The starting design is a 119-residue nanobody that lies against a largely helical surface of a CARD domain-containing protein from Salmonidae, the salmon family. No binding was measured, and every structure and outcome here comes from a structure prediction model.

Target sequence: LPGCSRELTDFKKYKHFVDHHRTALIDRVSQVEPLLDRLLERGIIIQNAYSEVRANRTNQKKMRELFDGPLKACGPKGKDIFLDILMDLEPFLISDLKGE

Starting nanobody: QVQLQESGGGLVQAGGSLRLSCAASGITVSTYASAWYRQTPGKQRERIAIITSSGKAHYVDSVKGRFTISRDDAKNTMYLQMNSLIPEDTAVYYCNLFDLYYVDGGDFWGRGTQVTVSS

Numbering runs sequentially along each chain rather than following an antibody scheme. The nanobody's CDR3 loop spans the target from Lys15 and His20 to Asp80, Leu83, Met87 and Lys98, with its Tyr101 in the middle. CDR2 covers target Met87, Asp88, Pro91 and Phe92, while framework Arg47 forms a salt bridge with target Asp96. All substitutions are in the nanobody, and each design is built on, and compared with, the best design so far.

Problem: What does Tyr101Asn, in CDR3, do to the starting design?

Solution: It is expected to reduce affinity. Tyr101 packs against target Asp80, Leu83 and Asp84, hydrogen bonds to Asp84, and pairs its backbone with that of target Phe17. With asparagine, the model cannot place the nanobody reliably. The short amide probably cannot fill the space that the ring occupies.

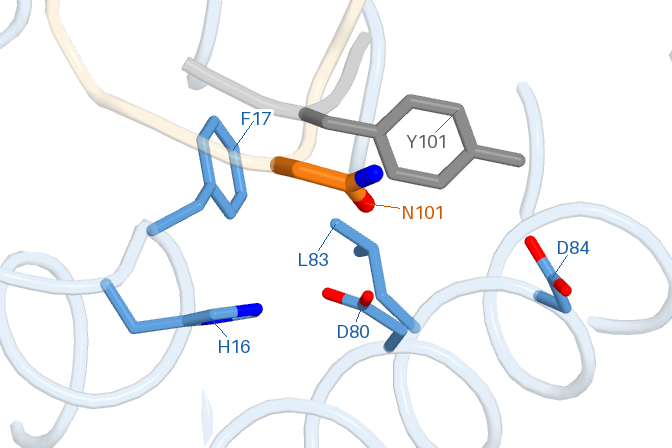
Tyr101Asn near target Phe17, Asp80, Leu83 and Asp84, with the old side chain gray, the new one orange and target residues blue. Here and below, any dashes link polar atoms that lie close in one sampled model; only those that persist from model to model count as bonds in the text.

Problem: How does Leu100Ile + Tyr101Phe, both in CDR3, compare?

Solution: The pair is inferior by the score. Leu100 originally rests on target Leu83 and Met87, but the new complex is too uncertain to read. Phenylalanine lacks the hydroxyl that can bond to target Asp84, a plausible cost, although this design alone cannot separate the two substitutions.

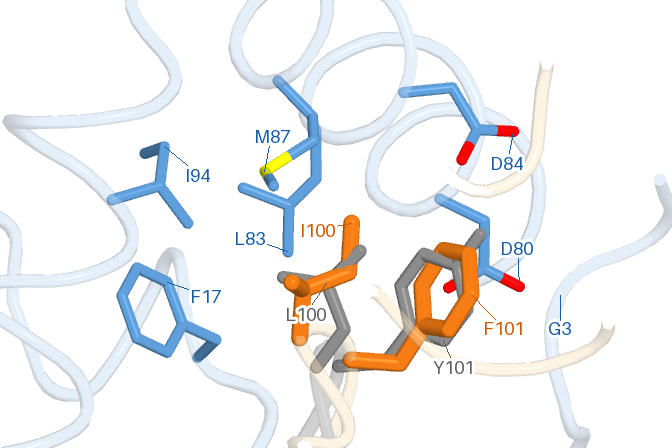
Leu100Ile + Tyr101Phe near target Leu83, Asp84, Met87 and Ile94.

Problem: What follows from Tyr102Phe, one step further along CDR3?

Solution: Affinity is expected to fall. Tyr102 lies against target Lys15 and His16 and bonds through its backbone to target Lys98. Phenylalanine keeps both ring and backbone, yet no dependable binding arrangement emerges. The hydroxyl may matter, but the contacts do not show why.

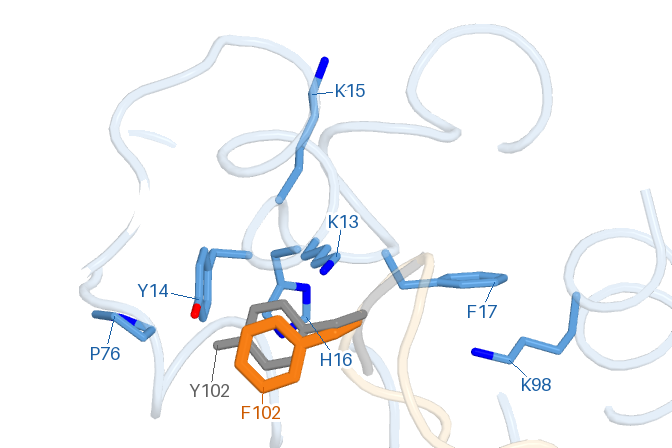
Tyr102Phe near target Tyr14, Lys15, His16 and Lys98.

Problem: How does Ile50Phe + Leu100Phe + Tyr101Arg fare, spanning CDR2 and CDR3?

Solution: This design is inferior by the score, and its placement is uncertain. Ile50 and Leu100 both cover target Met87 in the starting design, so two rigid rings could crowd that patch. Tyr101 also loses its ring, and any of the three changes may be responsible.

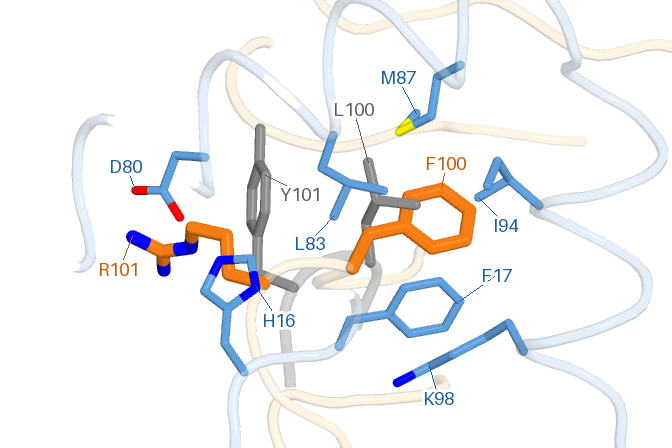
Leu100Phe + Tyr101Arg near target Asp80, Leu83, Met87 and Ile94.

Problem: What is the effect of Val103Tyr in CDR3?

Solution: The substitution is expected to reduce affinity. Valine sits against target His20, whereas tyrosine leaves the model without a convincing complex. A large ring may simply not fit where the compact valine does.

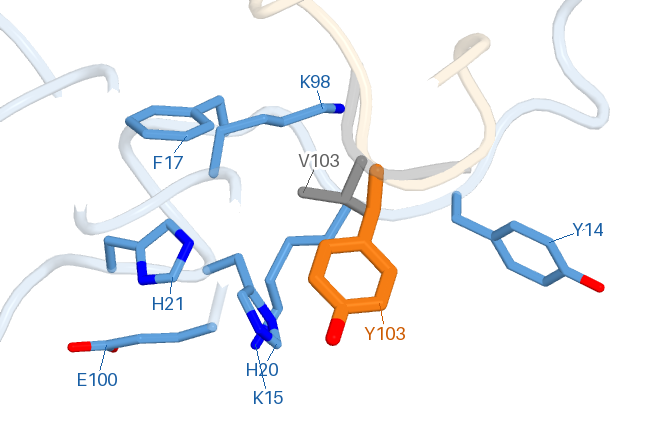
Val103Tyr near target Lys15, Phe17, His20 and His21.

Problem: What happens when CDR3 takes Asp99Phe + Asp107Asn?

Solution: The pair is expected to enhance affinity and becomes the best design so far. Position 99 keeps its backbone hydrogen bond to target Lys98. Asn107 brushes target Lys98 and Gly99, where aspartate made no lasting contact. Nearby, nanobody Phe98 gains packing on target Met87, and the Tyr101 backbone gains a bond to target His16. The loop may be settling more closely, though neither substitution can be credited alone.

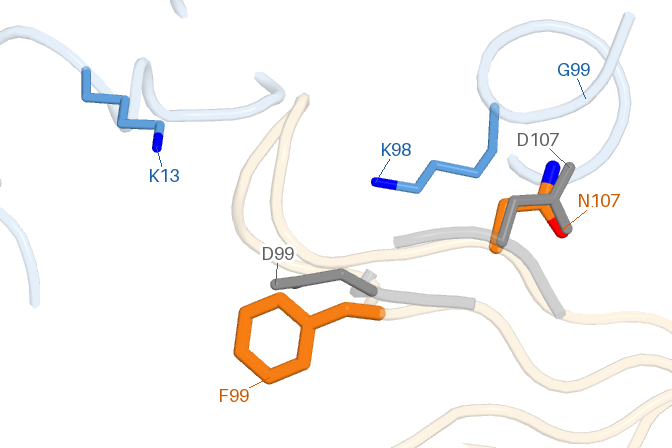
Asp99Phe + Asp107Asn near target Lys13, Lys98 and Gly99.

Problem: How does Tyr102Gln + Gly106Tyr, both in CDR3, compare with this design?

Solution: It is far inferior by the score. Tyr102 had been lying against target Tyr14, Lys15 and His16, with Gly106 just grazing target Lys98. The model now finds no reliable placement. Removing a broad ring and replacing a flexible glycine could each unsettle the loop.

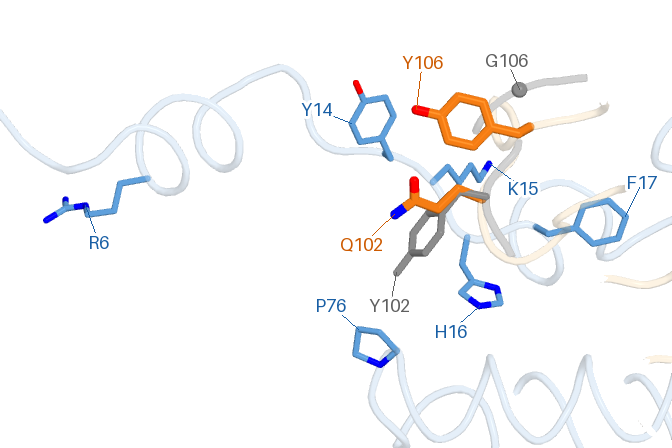
Tyr102Gln + Gly106Tyr near target Tyr14, Lys15 and His16.

Problem: What does Leu100Ile do on its own?

Solution: It is superior by the score and is carried forward. Isoleucine keeps leucine's contacts with target Leu83 and Met87 and adds Ile94, suggesting that its branching better suits this hydrophobic patch. Nanobody Val103 gains contact with target Lys15, while Asp104 leaves target Tyr14. In hindsight, Tyr101Phe is the likelier liability in the earlier pair, although the background has since changed.

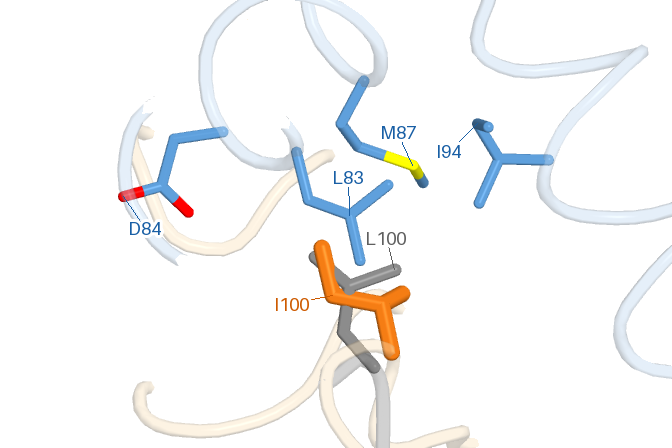
Leu100Ile near target Leu83, Asp84, Met87 and Ile94.

Problem: What comes of Tyr102Gly + Asp104Glu in CDR3?

Solution: Expected affinity drops sharply. Beforehand, Tyr102 packs on target Tyr14 and His16, and Asp104 on target Lys13. Afterward, the complex is too uncertain to interpret. Glutamate preserves the charge, while glycine removes a whole side chain and loosens the backbone, making position 102 the stronger suspect.

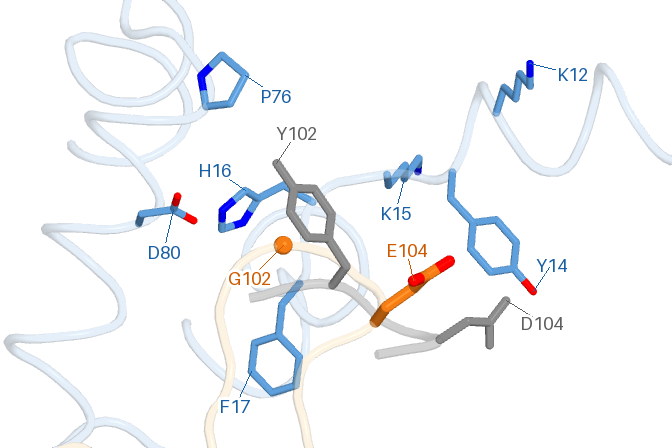
Tyr102Gly + Asp104Glu near target Lys12, Tyr14, Lys15 and His16.

Problem: How does His58Trp + Tyr101Val + Tyr102Glu fare, across CDR2 and CDR3?

Solution: The design is far inferior by the score, with no trustworthy complex. His58 had packed on target Asp88, Pro91 and Phe92 and bonded to the Asp88 backbone. Since both CDR3 tyrosines, probable anchors, are removed at once, the result says little about tryptophan at 58.

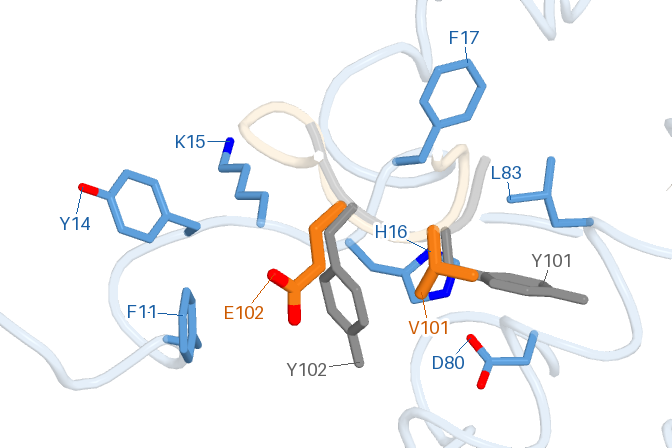
Tyr101Val + Tyr102Glu near target Tyr14, His16, Asp80 and Leu83.

Problem: What about Ile50Tyr + Ile100Phe + Tyr102His, in the same two loops?

Solution: These substitutions are expected to reduce affinity greatly. Ile50 had rested on target Pro91 and Phe92, and Ile100 on target Leu83, Met87 and Ile94. No clear arrangement replaces these contacts. Rings may be too bulky at both sites, and histidine offers less surface than Tyr102, but the effects cannot be separated.

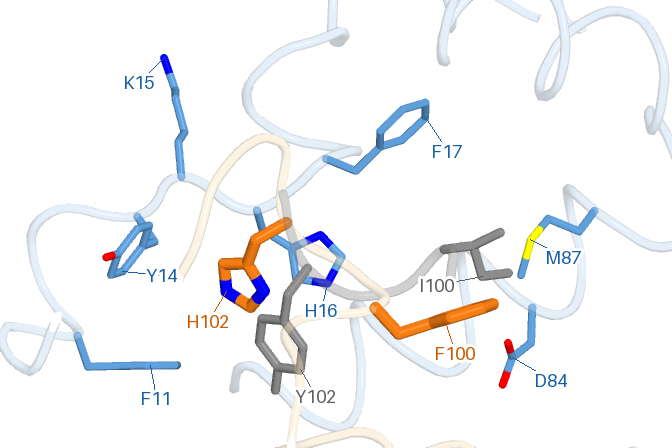
Ile100Phe + Tyr102His near target Tyr14, His16, Asp84 and Met87.

Problem: What is the result of Phe99Lys + Tyr102Phe + Asp104Gln in CDR3?

Solution: It is inferior by the score. Positions 99 and 102 keep their backbone bonds to target Lys98, but Phe102 no longer packs on target Tyr14 and His16. Gln104 only skims target Lys13 and Lys98, and nanobody Val103 loses its backbone bond and packing with target Lys15. This edge seems to loosen, perhaps through the missing hydroxyl or through a more positive loop facing several lysines.

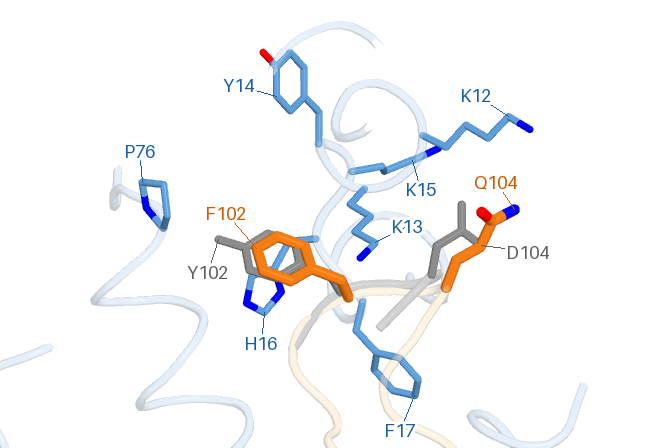
Tyr102Phe + Asp104Gln near target Lys13, Tyr14, Lys15 and His16.

Problem: How does Thr52Ser + His58Phe, both in CDR2, compare?

Solution: This pair is expected to enhance affinity, and both substitutions are kept. Phe58 gives up histidine's bond to the target Asp88 backbone but still packs on Asp88, Pro91 and Phe92. Ser52 touches target Met87 more lightly than threonine did and grazes Asp88, while nanobody Phe98 loses Met87. A nonpolar ring may suit the proline and phenylalanine surface, although the contacts alone do not explain the gain.

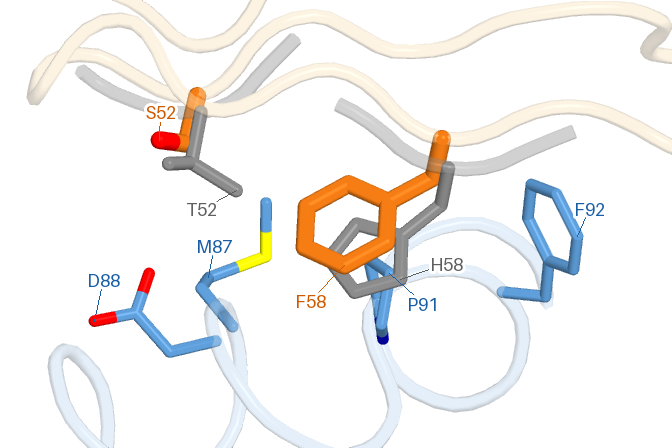
Thr52Ser + His58Phe near target Met87, Asp88, Pro91 and Phe92.

Problem: What does Lys56Arg + Tyr101Arg + Val103Leu do, across CDR2 and CDR3?

Solution: A large fall in affinity is expected. Arg56 trades lysine's bond to the target Asp88 backbone for a salt bridge with Asp88, but approaches the like-charged target Arg38. Arg101 forms salt bridges with target Asp80 and Asp84 while losing packing on Leu83 and Asp84. Leu103 keeps its backbone bonds and its contact with target His20 but stops packing on Lys15. The new salt bridges apparently cannot offset the lost fit and possible repulsion.

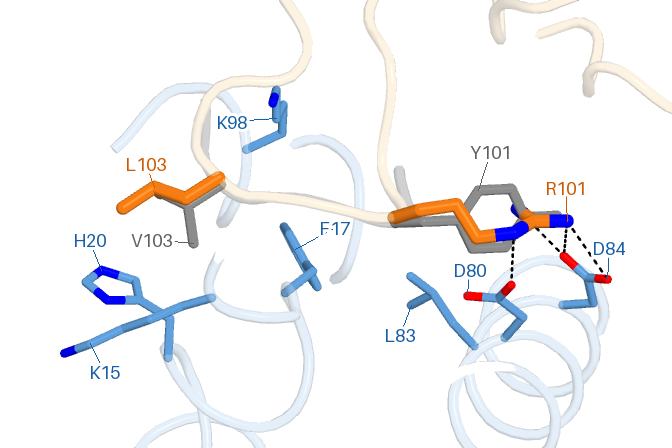
Tyr101Arg + Val103Leu near target Lys15, His20, Asp80, Leu83 and Asp84.

Problem: What is the effect of Ala57Pro in CDR2?

Solution: Expected affinity is essentially unchanged, and the substitution is not kept. Neither residue makes lasting contact with the target, and the loop seems to tolerate the stiffer proline.

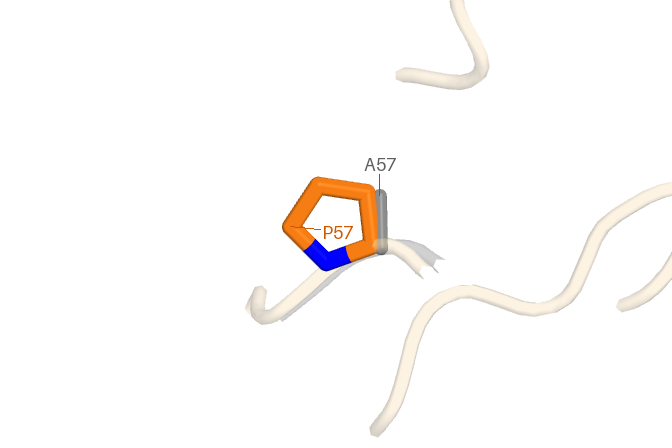
Ala57Pro, with no target residue close enough to be drawn.

Problem: How does Ile50Pro + Tyr101Val fare, with one change each in CDR2 and CDR3?

Solution: It is far inferior by the score, and the model cannot settle on a complex. Proline may distort the strand that holds Ile50 against target Pro91 and Phe92. Valine has neither the reach nor the hydroxyl that Tyr101 offers target Asp84. Either change could account for the loss.

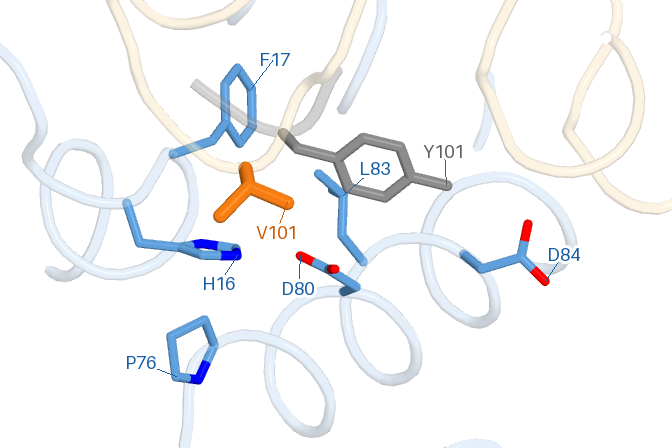
Tyr101Val near target Phe17, Asp80, Leu83 and Asp84.

Problem: What follows from Phe58Met + Tyr59Leu in CDR2?

Solution: The design is about level by the score, so the best design so far stands. Met58 loses target Asp88 but keeps Pro91 and Phe92, and position 59 only grazes Phe92 with either side chain. Hydrophobic cover at 58 may matter more than an aromatic ring.

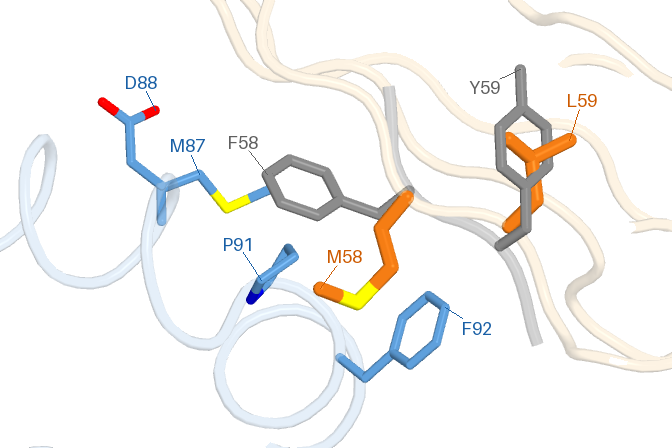
Phe58Met + Tyr59Leu near target Asp88, Pro91 and Phe92.

Problem: How does Ser34Ala + Phe98Tyr + Phe99Asp compare, spanning CDR1 and CDR3?

Solution: It is superior by the score and becomes the best design so far. Position 34 makes no lasting target contact, Tyr98 packs on target Ser95 and Lys98 as phenylalanine did, and the restored Asp99 keeps the backbone bond to Lys98. These unchanged contacts leave the gain unexplained, though they suggest that Phe99 is dispensable.

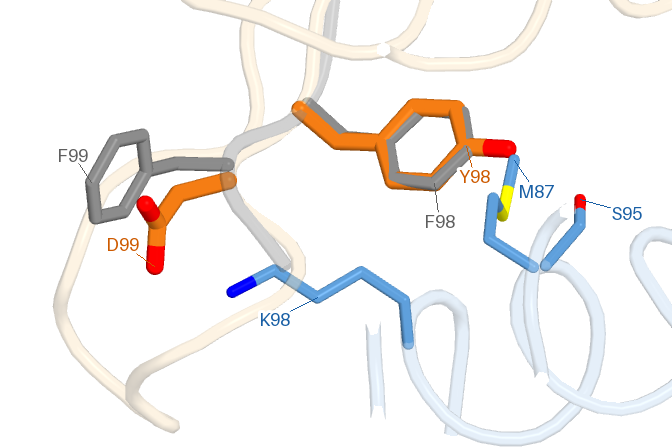
Phe98Tyr + Phe99Asp near target Met87, Ser95 and Lys98.

Problem: What happens with Tyr101His + Val103Thr in CDR3?

Solution: The pair is expected to reduce affinity substantially. His101 retains the backbone bonds to target His16 and Phe17 and a hydrogen bond to Asp84, but no longer packs on Asp84. Thr103 keeps target His20 while losing both packing and backbone pairing with Lys15. A smaller ring and a more polar neighbor probably seat the loop less snugly, though their shares are unknown.

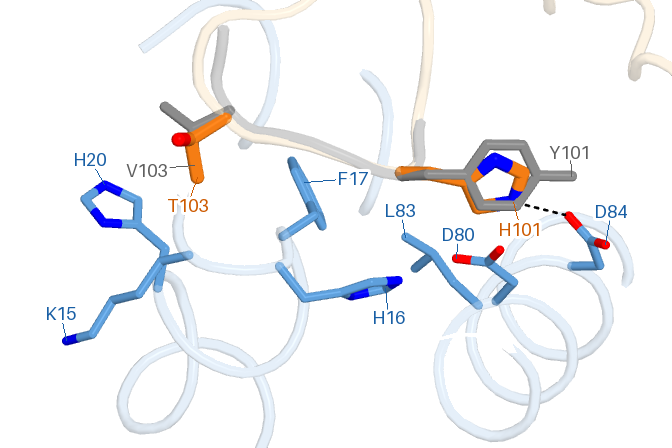
Tyr101His + Val103Thr near target Lys15, His20, Asp80 and Asp84.

The best design overall carries Ser34Ala + Thr52Ser + His58Phe + Phe98Tyr + Leu100Ile + Asp107Asn. It is far superior to the start by the score, and its interface is predicted with confidence.

Final nanobody: QVQLQESGGGLVQAGGSLRLSCAASGITVSTYAAAWYRQTPGKQRERIAIISSSGKAFYVDSVKGRFTISRDDAKNTMYLQMNSLIPEDTAVYYCNLYDIYYVDGGNFWGRGTQVTVSS

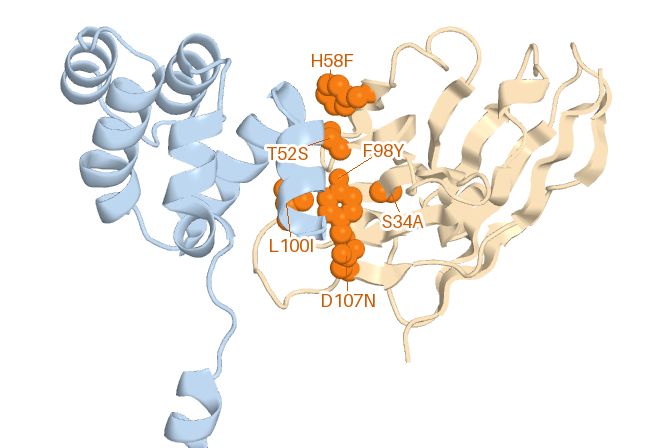
The whole final complex, with the target pale blue, the nanobody pale orange and side chains that differ from the start as orange spheres.

For this target, the predictions favor a CDR3 with isoleucine at 100 on target Leu83, Met87 and Ile94, tyrosine at 101 against Asp80, Leu83 and Asp84, tyrosine at 102 on Tyr14 and His16, and compact valine at 103 against Lys15 and His20. This loop also bonds through its backbone to target Lys15, His16, Phe17 and Lys98, so its shape probably matters as much as its side chains.

Beside it, the favored design covers target Pro91 and Phe92 with Ile50 and a hydrophobic residue at 58, either phenylalanine or methionine. Polar groups line the rim: nanobody Ser52 and Ser54 bond to target Asp88, Tyr37 and Arg47 bond to target Ser95, and Arg47 pairs with target Asp96. Nanobody Tyr98 and Asn107 rest against target Lys98, while positions 57 and 59 appear tolerant.

Above all, the predictions argue against replacing Tyr101 or Tyr102, even with similar rings or, at 101, an arginine that gains salt bridges. They also disfavor a bulky ring at 103. Rings at 50 or 100 and proline at 50 deserve caution, although these were tried only alongside other substitutions.